Designing an antibody against Stage V sporulation protein S

An aspartate in a short loop between two strands is the landmark of this site on Stage V sporulation protein S. The strands beside it mix acidic and basic side chains with hydrophobic isoleucines.

Target sequence: MEVLKVSARSRSTAVAGAIAGVIREGNVAEVQAIGAGAVNQAVKAVAIARTYLEEDGIDIVCIPSFVEIDIDGQERTAVKLTVRRAS

Starting antibody Fv: VH: QVQLVQSGGEVKKPGASVKVSCKASGYSLAENGISWVRQAPGQGLEWMGWISGWLVETKYAQKVQGRVSMTIDTHTSTANMELRSLRSDDTAVYYCAKFDYEVLGEKDYKGKAVWGQGTTVTVSS VL: DVVMTQSPLSLPVTLGQPASISCRSSQSLLQRLGRNALSWFQQRPGQSPRRLIYKASYRDSGVPDRFSGSGSGTDFTLKISRVEAEDVGVYYCMQTVQFPYTFGGGTKVEIK

Co-folded model of the target and the binder:
Amino acid sequence: MEVLKVSARSRSTAVAGAIAGVIREGNVAEVQAIGAGAVNQAVKAVAIARTYLEEDGIDIVCIPSFVEIDIDGQERTAVKLTVRRAS
Amino acid sequence: QVQLVQSGGEVKKPGASVKVSCKASGYSLAENGISWVRQAPGQGLEWMGWISGWLVETKYAQKVQGRVSMTIDTHTSTANMELRSLRSDDTAVYYCAKFDYEVLGEKDYKGKAVWGQGTTVTVSS
Amino acid sequence: DVVMTQSPLSLPVTLGQPASISCRSSQSLLQRLGRNALSWFQQRPGQSPRRLIYKASYRDSGVPDRFSGSGSGTDFTLKISRVEAEDVGVYYCMQTVQFPYTFGGGTKVEIK
Repeated sequence: MEVLKVSARSRSTAVAGAIAGVIREGNVAEVQAIGAGAVNQAVKAVAIARTYLEEDGIDIVCIPSFVEIDIDGQERTAVKLTVRRAS
Repeated sequence: QVQLVQSGGEVKKPGASVKVSCKASGYSLAENGISWVRQAPGQGLEWMGWISGWLVETKYAQKVQGRVSMTIDTHTSTANMELRSLRSDDTAVYYCAKFDYEVLGEKDYKGKAVWGQGTTVTVSS
Repeated sequence: DVVMTQSPLSLPVTLGQPASISCRSSQSLLQRLGRNALSWFQQRPGQSPRRLIYKASYRDSGVPDRFSGSGSGTDFTLKISRVEAEDVGVYYCMQTVQFPYTFGGGTKVEIK
């Protein structure tokens, strides 16, 4: 499983490329985002990655959840998008 | 390995500004944050602020609010702290530090705190 | 702001004997996942600080097992089971439950 941290300033196409790469390698992508702007970029990235992976004949699912993560000693709630092959 | 290497010491007059840099290696400033901590001669540690490239957030201690600016340059992998309108009680050693730990699994962690070597700033009138 | 109070301020110790340092916070440091946002740092003379303990009780990488942390909520303790000459220095607790992060006033450990 590969963890991808997304900010509000992340380029959605760059994140999408990273997601697609992880999926092509047969791995699971865990996309972490804190805050509305970061979540927006993360969701866009998953949508774009889906398009890239269609060219490879790979179908994906995205499962959103909450995760508590440690940011420099302080716990923060993140949105986690688990992206994996659809079976 | 993670390292934080700071710029050299400086002597300043009251009213001037100082900029302390902190170059990170083995560690992505775009993915994590960094704190700034100072220590006046013979005194304890005082947290000044924190900046995160990932969260795009900056927090400052109230005592220095309005006089301090913290930035990250991901191209040069360098964090900068600028303190303006210097006073004699700003004389201190200034540190950058990261207080992270790595999650290896459920209830399985690995500590990875790192401090820079410190930068002495002397404000003399 | 969260006030961190350390005691004692000065701690003379005999080599090979245990030492204990107290840190108290003005509010609970306990977080949602049941961990306390409390760290302990050691600063040897003339050196940068180094972290010994994080989350109240976890040793940082490379820290000898003679150092241990305990406590929860507002009351925390750092113990050195057998003091060595290299343990001389000032020890600080720090909370990271909320901004601004705050340190205790320090405890100076000296060999006597």

Binder residues are marked HC (heavy chain) or LC (light chain), while unmarked residues, such as that aspartate, Asp72, belong to the target. Numbering is sequential along each chain. Every structure and every effect on binding described here was computed, not measured.

1. The first edit, LC Leu33Glu, replaced a CDR-L1 leucine that rested against Glu68. It was predicted to be harmless but brought no gain, so the starting design stayed. The glutamate still touched Glu68 despite their like charges. LC Gln31 lost its hydrogen bond to the Glu75 backbone, but a new salt bridge from LC Arg35 to Glu75 may have compensated.

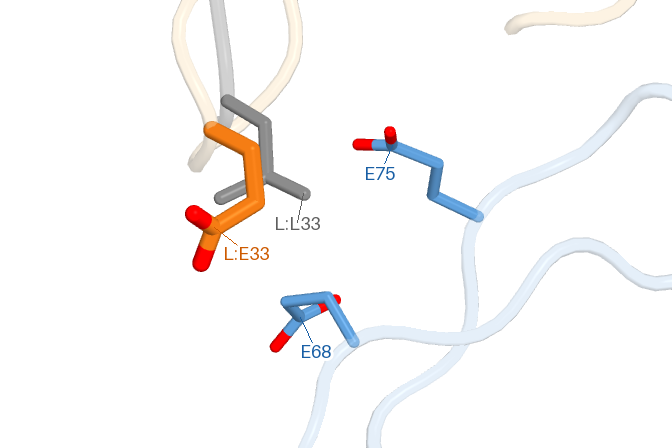
LC Leu33Glu is shown near Glu68 and Glu75, with the old side chain gray, the new one orange and target residues blue. Dashes in these pictures mark polar contacts in a single prediction; some don't hold up in repeat predictions, and the text doesn't count them.

2. HC Trp50Glu removed a CDR-H2 ring that lay against Ile71 and Asp72 and hydrogen-bonded to the latter. Predicted affinity decreased. The variant could not be placed reliably, but trading a large hydrogen-bond donor for an acid beside Asp72 was plausibly unfavorable.

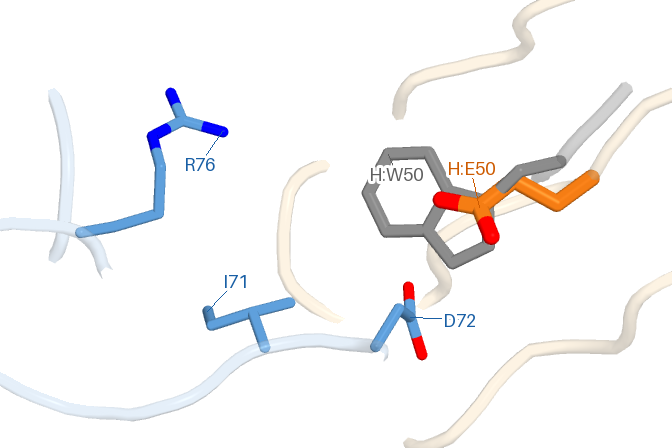
HC Trp50Glu is shown with Ile71, Asp72 and Arg76.

3. HC Asp100Glu and HC Tyr101Lys came together in CDR-H3. The aspartate had hydrogen-bonded to the Asp72 backbone, close to that residue's negative charge, and the tyrosine to Asp70. Predicted affinity held about level, and the pair was not kept. The glutamate only grazed Asp72, the lysine found no steady partner, and HC Ser35 lost its bond to Asp72, suggesting that the lost contacts offered little net benefit.

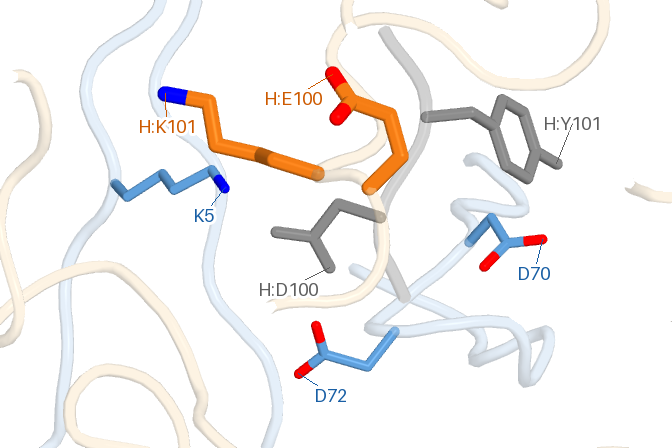
HC Asp100Glu and HC Tyr101Lys appear with Lys5, Asp70 and Asp72.

4. HC Trp54Tyr and HC Leu55Met altered CDR-H2. The tryptophan had covered Lys5, Gln32, Ile34, Ile69 and Ile71 and hydrogen-bonded to the Val6 backbone, while the leucine touched Ile34 and Ile71. The pair was predicted to be harmful. No dependable structure emerged, so a poorer fit to this largely hydrophobic patch was only an inference.

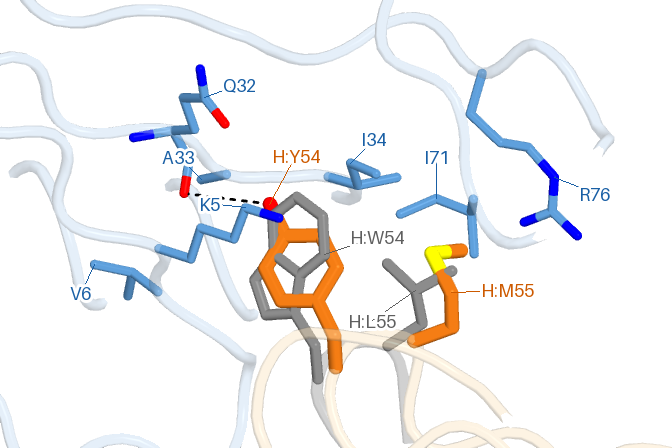
HC Trp54Tyr and HC Leu55Met are drawn with Lys5, Val6, Gln32, Ile34 and Ile71.

5. HC Val56Thr and HC Glu57Tyr replaced a valine touching Arg9 and a glutamate salt-bridged to Arg76. Predicted affinity decreased, and the binding geometry was uncertain. Losing the charge pair was a likely cost, although the two CDR-H2 edits were not separated.

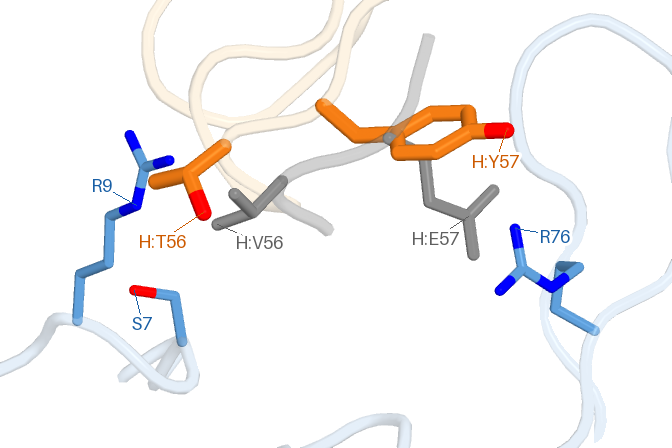
HC Val56Thr and HC Glu57Tyr appear with Ser7, Arg9 and Arg76.

6. HC Leu55Trp enlarged the residue against Ile34 and Ile71, while LC Arg35His replaced a CDR-L1 arginine that brushed Glu75. Together they were predicted to be harmful. Crowding or lost positive charge could have been responsible, but no trustworthy structure was available to distinguish them.

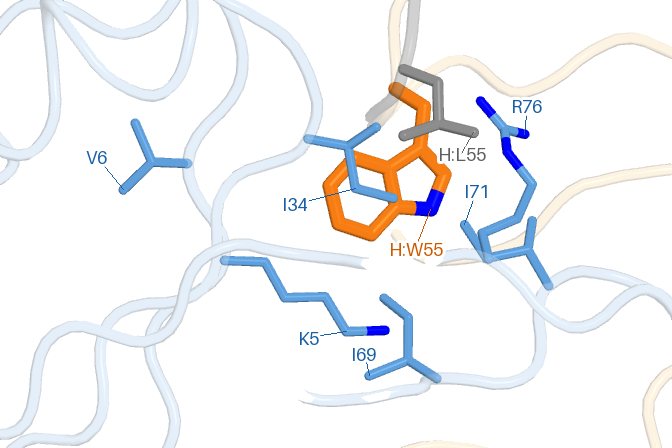
HC Leu55Trp is shown with Ile34, Ile69, Ile71 and Arg76.

7. HC Tyr101Glu and HC Glu102Ser replaced the CDR-H3 tyrosine bonded to Asp70 and a glutamate with no lasting contact. Predicted affinity increased greatly, making this the best design so far. The new glutamate lay against the like-charged Asp70, and the serine had no steady partner, so local contacts did not explain the gain. Elsewhere, LC Gln31 switched its backbone partner from Glu75 to Gly73, LC Tyr101 gained a hydrogen bond to Gln74, and HC Ser35 released Asp72. The interface may have settled differently.

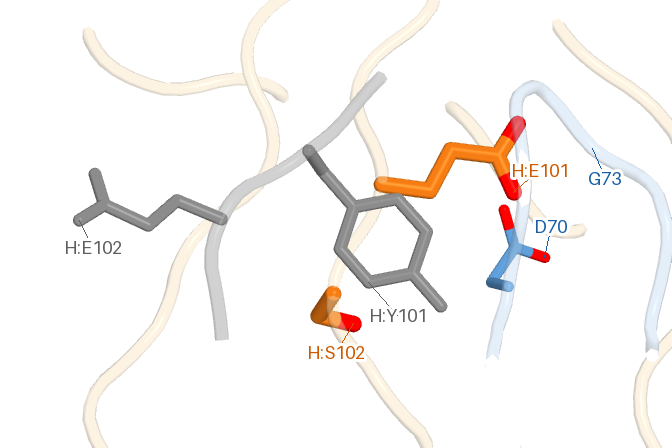
HC Tyr101Glu and HC Glu102Ser are drawn with Asp70 and Gly73.

8. HC Trp50Phe substituted a smaller ring for the one touching Ile71 and bonding to Asp72. The edit was predicted to be harmful. Phenylalanine touched both residues but could not donate the hydrogen bond. That loss, along with the light chain's recently gained bonds to Gly73 and Gln74, probably outweighed a restored bond from HC Ser35 to Asp72.

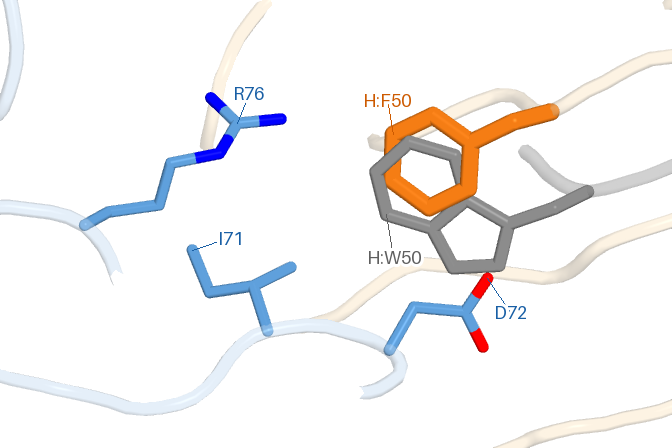
HC Trp50Phe appears with Ile71, Asp72 and Arg76.

9. LC Arg35Asn removed an arginine that by now formed a salt bridge with Glu75. A decrease in predicted affinity followed. The shorter, neutral asparagine scarcely reached Glu75, and light-chain hydrogen bonds to Gly73 and Gln74 disappeared. Both length and charge seemed useful beside this acidic strand.

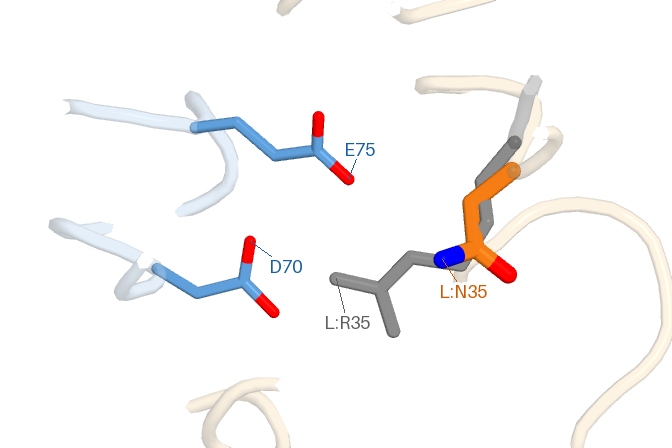
LC Arg35Asn is shown with Asp70 and Glu75.

10. LC Leu33Asp was paired with LC Tyr101Gln in CDR-L3. The leucine had touched Glu68 and Glu75, and the tyrosine had lain against Gln74, bonding to it and to the Asp72 backbone. Predicted affinity decreased. Glutamine kept only the Asp72 bond, and the new aspartate sat near the like-charged Glu75. Either change might have outweighed a new salt bridge from LC Arg32 to Glu75.

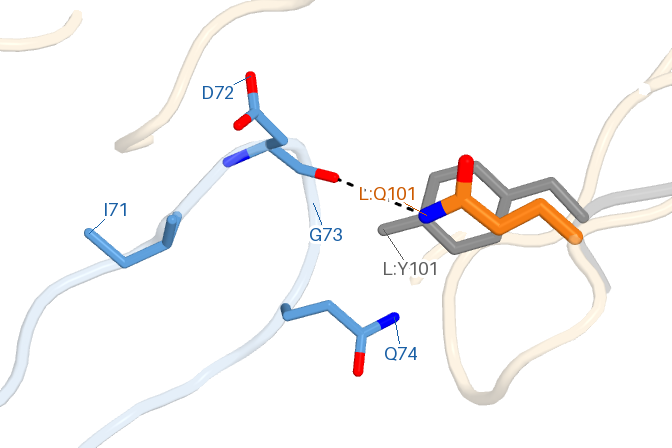
LC Tyr101Gln is drawn with Ile71, Asp72, Gly73 and Gln74.

11. HC Phe99Gln replaced a CDR-H3 ring that only skimmed Asp72 and Gly73. It was predicted to be helpful and was carried forward. Glutamine settled against Asp72, which gained hydrogen bonds with HC Ser35 and the HC Asp100 backbone. HC Glu101 left Asp70 for a salt bridge with Lys5. A polar, flexible side chain probably let the loop seat better.

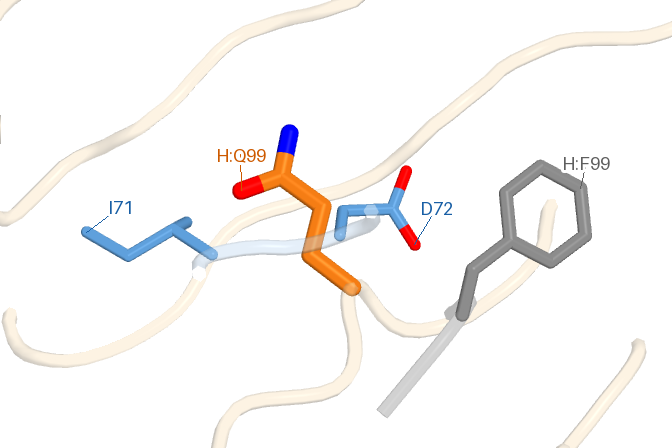
HC Phe99Gln appears with Ile71 and Asp72, the old binder overlaid on the new pose.

12. HC Asn32Ser changed a CDR-H1 residue that grazed Lys5, and LC Tyr101Phe changed the tyrosine bonded to Asp72 and Gln74. The pair was predicted to be harmless, though without benefit, and was not kept. Serine made no steady contact, while phenylalanine still lay against Gln74. The ring may have mattered more than its hydroxyl, or new packing elsewhere offset the lost bonds, including that of HC Trp50 to Asp72.

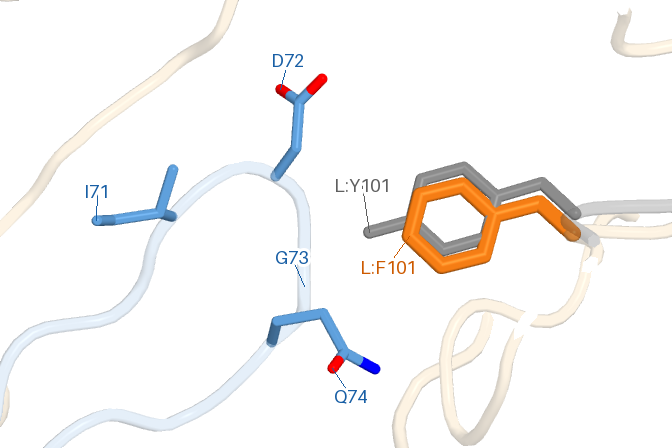
LC Tyr101Phe is shown with Ile71, Asp72, Gly73 and Gln74.

13. HC Val56Asp put an acid where valine had touched Arg9. Predicted affinity decreased, even though a salt bridge with Arg9 formed. HC Trp50 lost its bond to Asp72, LC Arg32 its backbone bond to Glu75, and LC Arg35 a salt bridge with Asp70. The new charge pair may not have repaid these losses and the cost of shedding water.

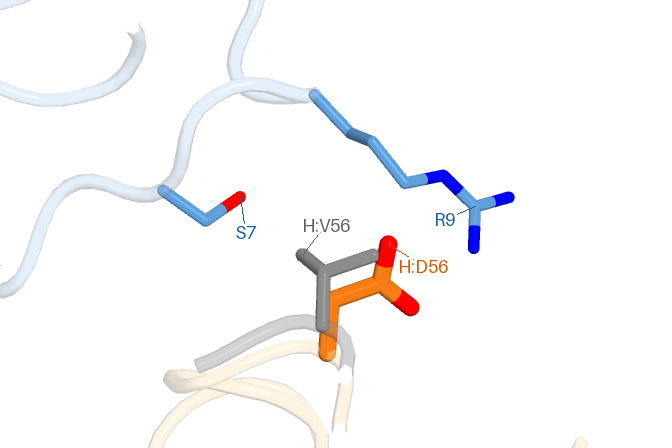
HC Val56Asp is drawn with Ser7 and Arg9.

14. HC Ser52Asn altered a CDR-H2 residue with no stable contact, while LC Thr96Lys replaced a CDR-L3 threonine that touched Gly73 and bonded through its backbone to Gln74. Predicted affinity increased, and this variant became the best design so far. The lysine formed a salt bridge with Asp72, whereas the asparagine merely brushed Ile71. Charge pairing was a plausible reason, but neither edit was tried alone.

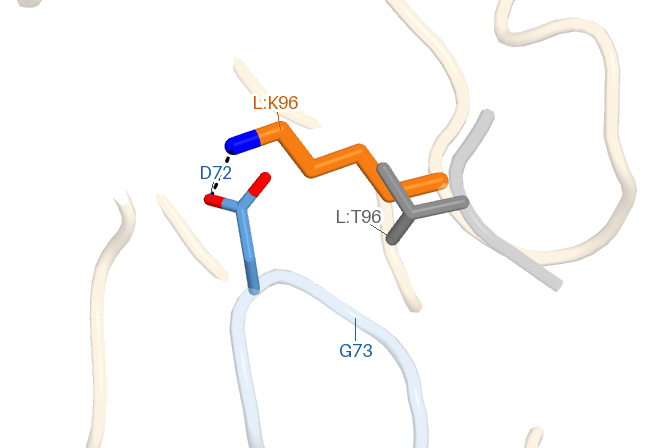
LC Thr96Lys appears with Asp72 and Gly73.

15. HC Leu104Phe and LC Val97Pro replaced a CDR-H3 leucine that touched Glu68, bonding backbone to backbone, and a CDR-L3 valine without a steady partner. The combination was predicted to be harmful. Phenylalanine touched Glu68 and Ile69 but lost the backbone bond, while the proline backbone accepted one from Gln74. Added bulk or rigidity may have strained the loops.

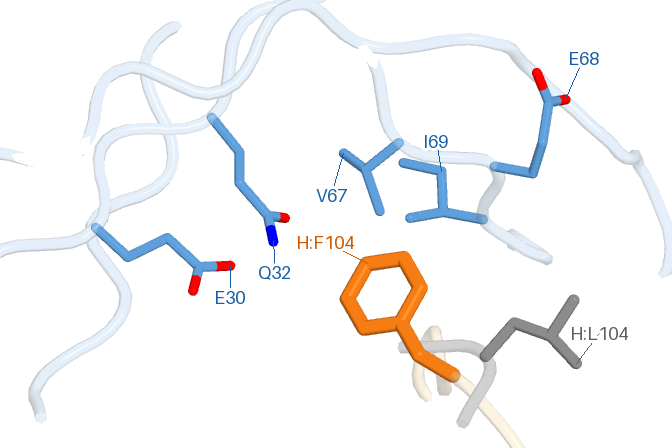
HC Leu104Phe is shown with Val67, Glu68 and Ile69, the old binder overlaid on the new pose.

16. HC Gln99Leu made the side chain against Asp72 nonpolar. Predicted affinity decreased sharply. Leucine hardly reached Asp72, HC Asp100 lost its backbone pairing with that residue, and HC Glu101 left Lys5 for the like-charged Asp70. As with phenylalanine earlier, a hydrophobic residue here apparently seated the loop poorly.

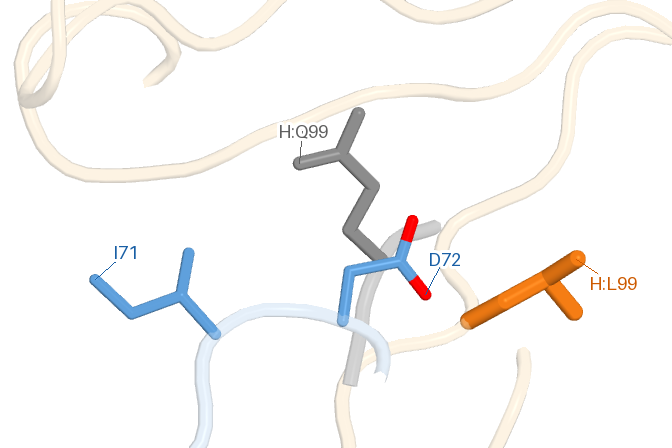
HC Gln99Leu is drawn with Ile71 and Asp72.

The best design overall was variant 14, with predicted affinity far above that of the start and a confidently modelled interface. It carried HC Ser52Asn, HC Phe99Gln, HC Tyr101Glu, HC Glu102Ser and LC Thr96Lys.

Final sequence: VH: QVQLVQSGGEVKKPGASVKVSCKASGYSLAENGISWVRQAPGQGLEWMGWINGWLVETKYAQKVQGRVSMTIDTHTSTANMELRSLRSDDTAVYYCAKQDESVLGEKDYKGKAVWGQGTTVTVSS VL: DVVMTQSPLSLPVTLGQPASISCRSSQSLLQRLGRNALSWFQQRPGQSPRRLIYKASYRDSGVPDRFSGSGSGTDFTLKISRVEAEDVGVYYCMQKVQFPYTFGGGTKVEIK

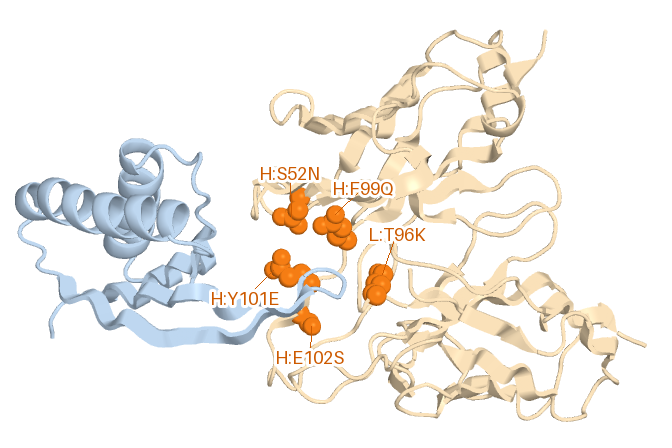
The whole final complex is shown with the target pale blue, the binder pale orange and side chains that differ from the start as orange spheres.

The predictions favored surrounding Asp72 with polar partners: glutamine at HC 99, tryptophan at HC 50, and lysine at LC 96, tried only alongside HC Asn52. They also favored HC Glu101 with HC Ser102, in a loop that ultimately reached Lys5 and paired its backbone with Glu68, Asp70 and Asp72. The best model kept HC Trp54 and HC Leu55 over the isoleucine patch, HC Val56 against Arg9, HC Glu57 opposite Arg76, a long basic residue at LC 35, and an aromatic ring at LC 101 by Gln74.

The predictions disfavored phenylalanine or leucine at HC 99, acids at HC 50 or HC 56, a smaller ring at HC 50, and a short, neutral residue at LC 35. Bulkier residues at HC 55 and HC 104 also fared poorly, though only in paired edits. A new salt bridge alone did not ensure higher predicted affinity, and each had to be weighed against the contacts lost around it.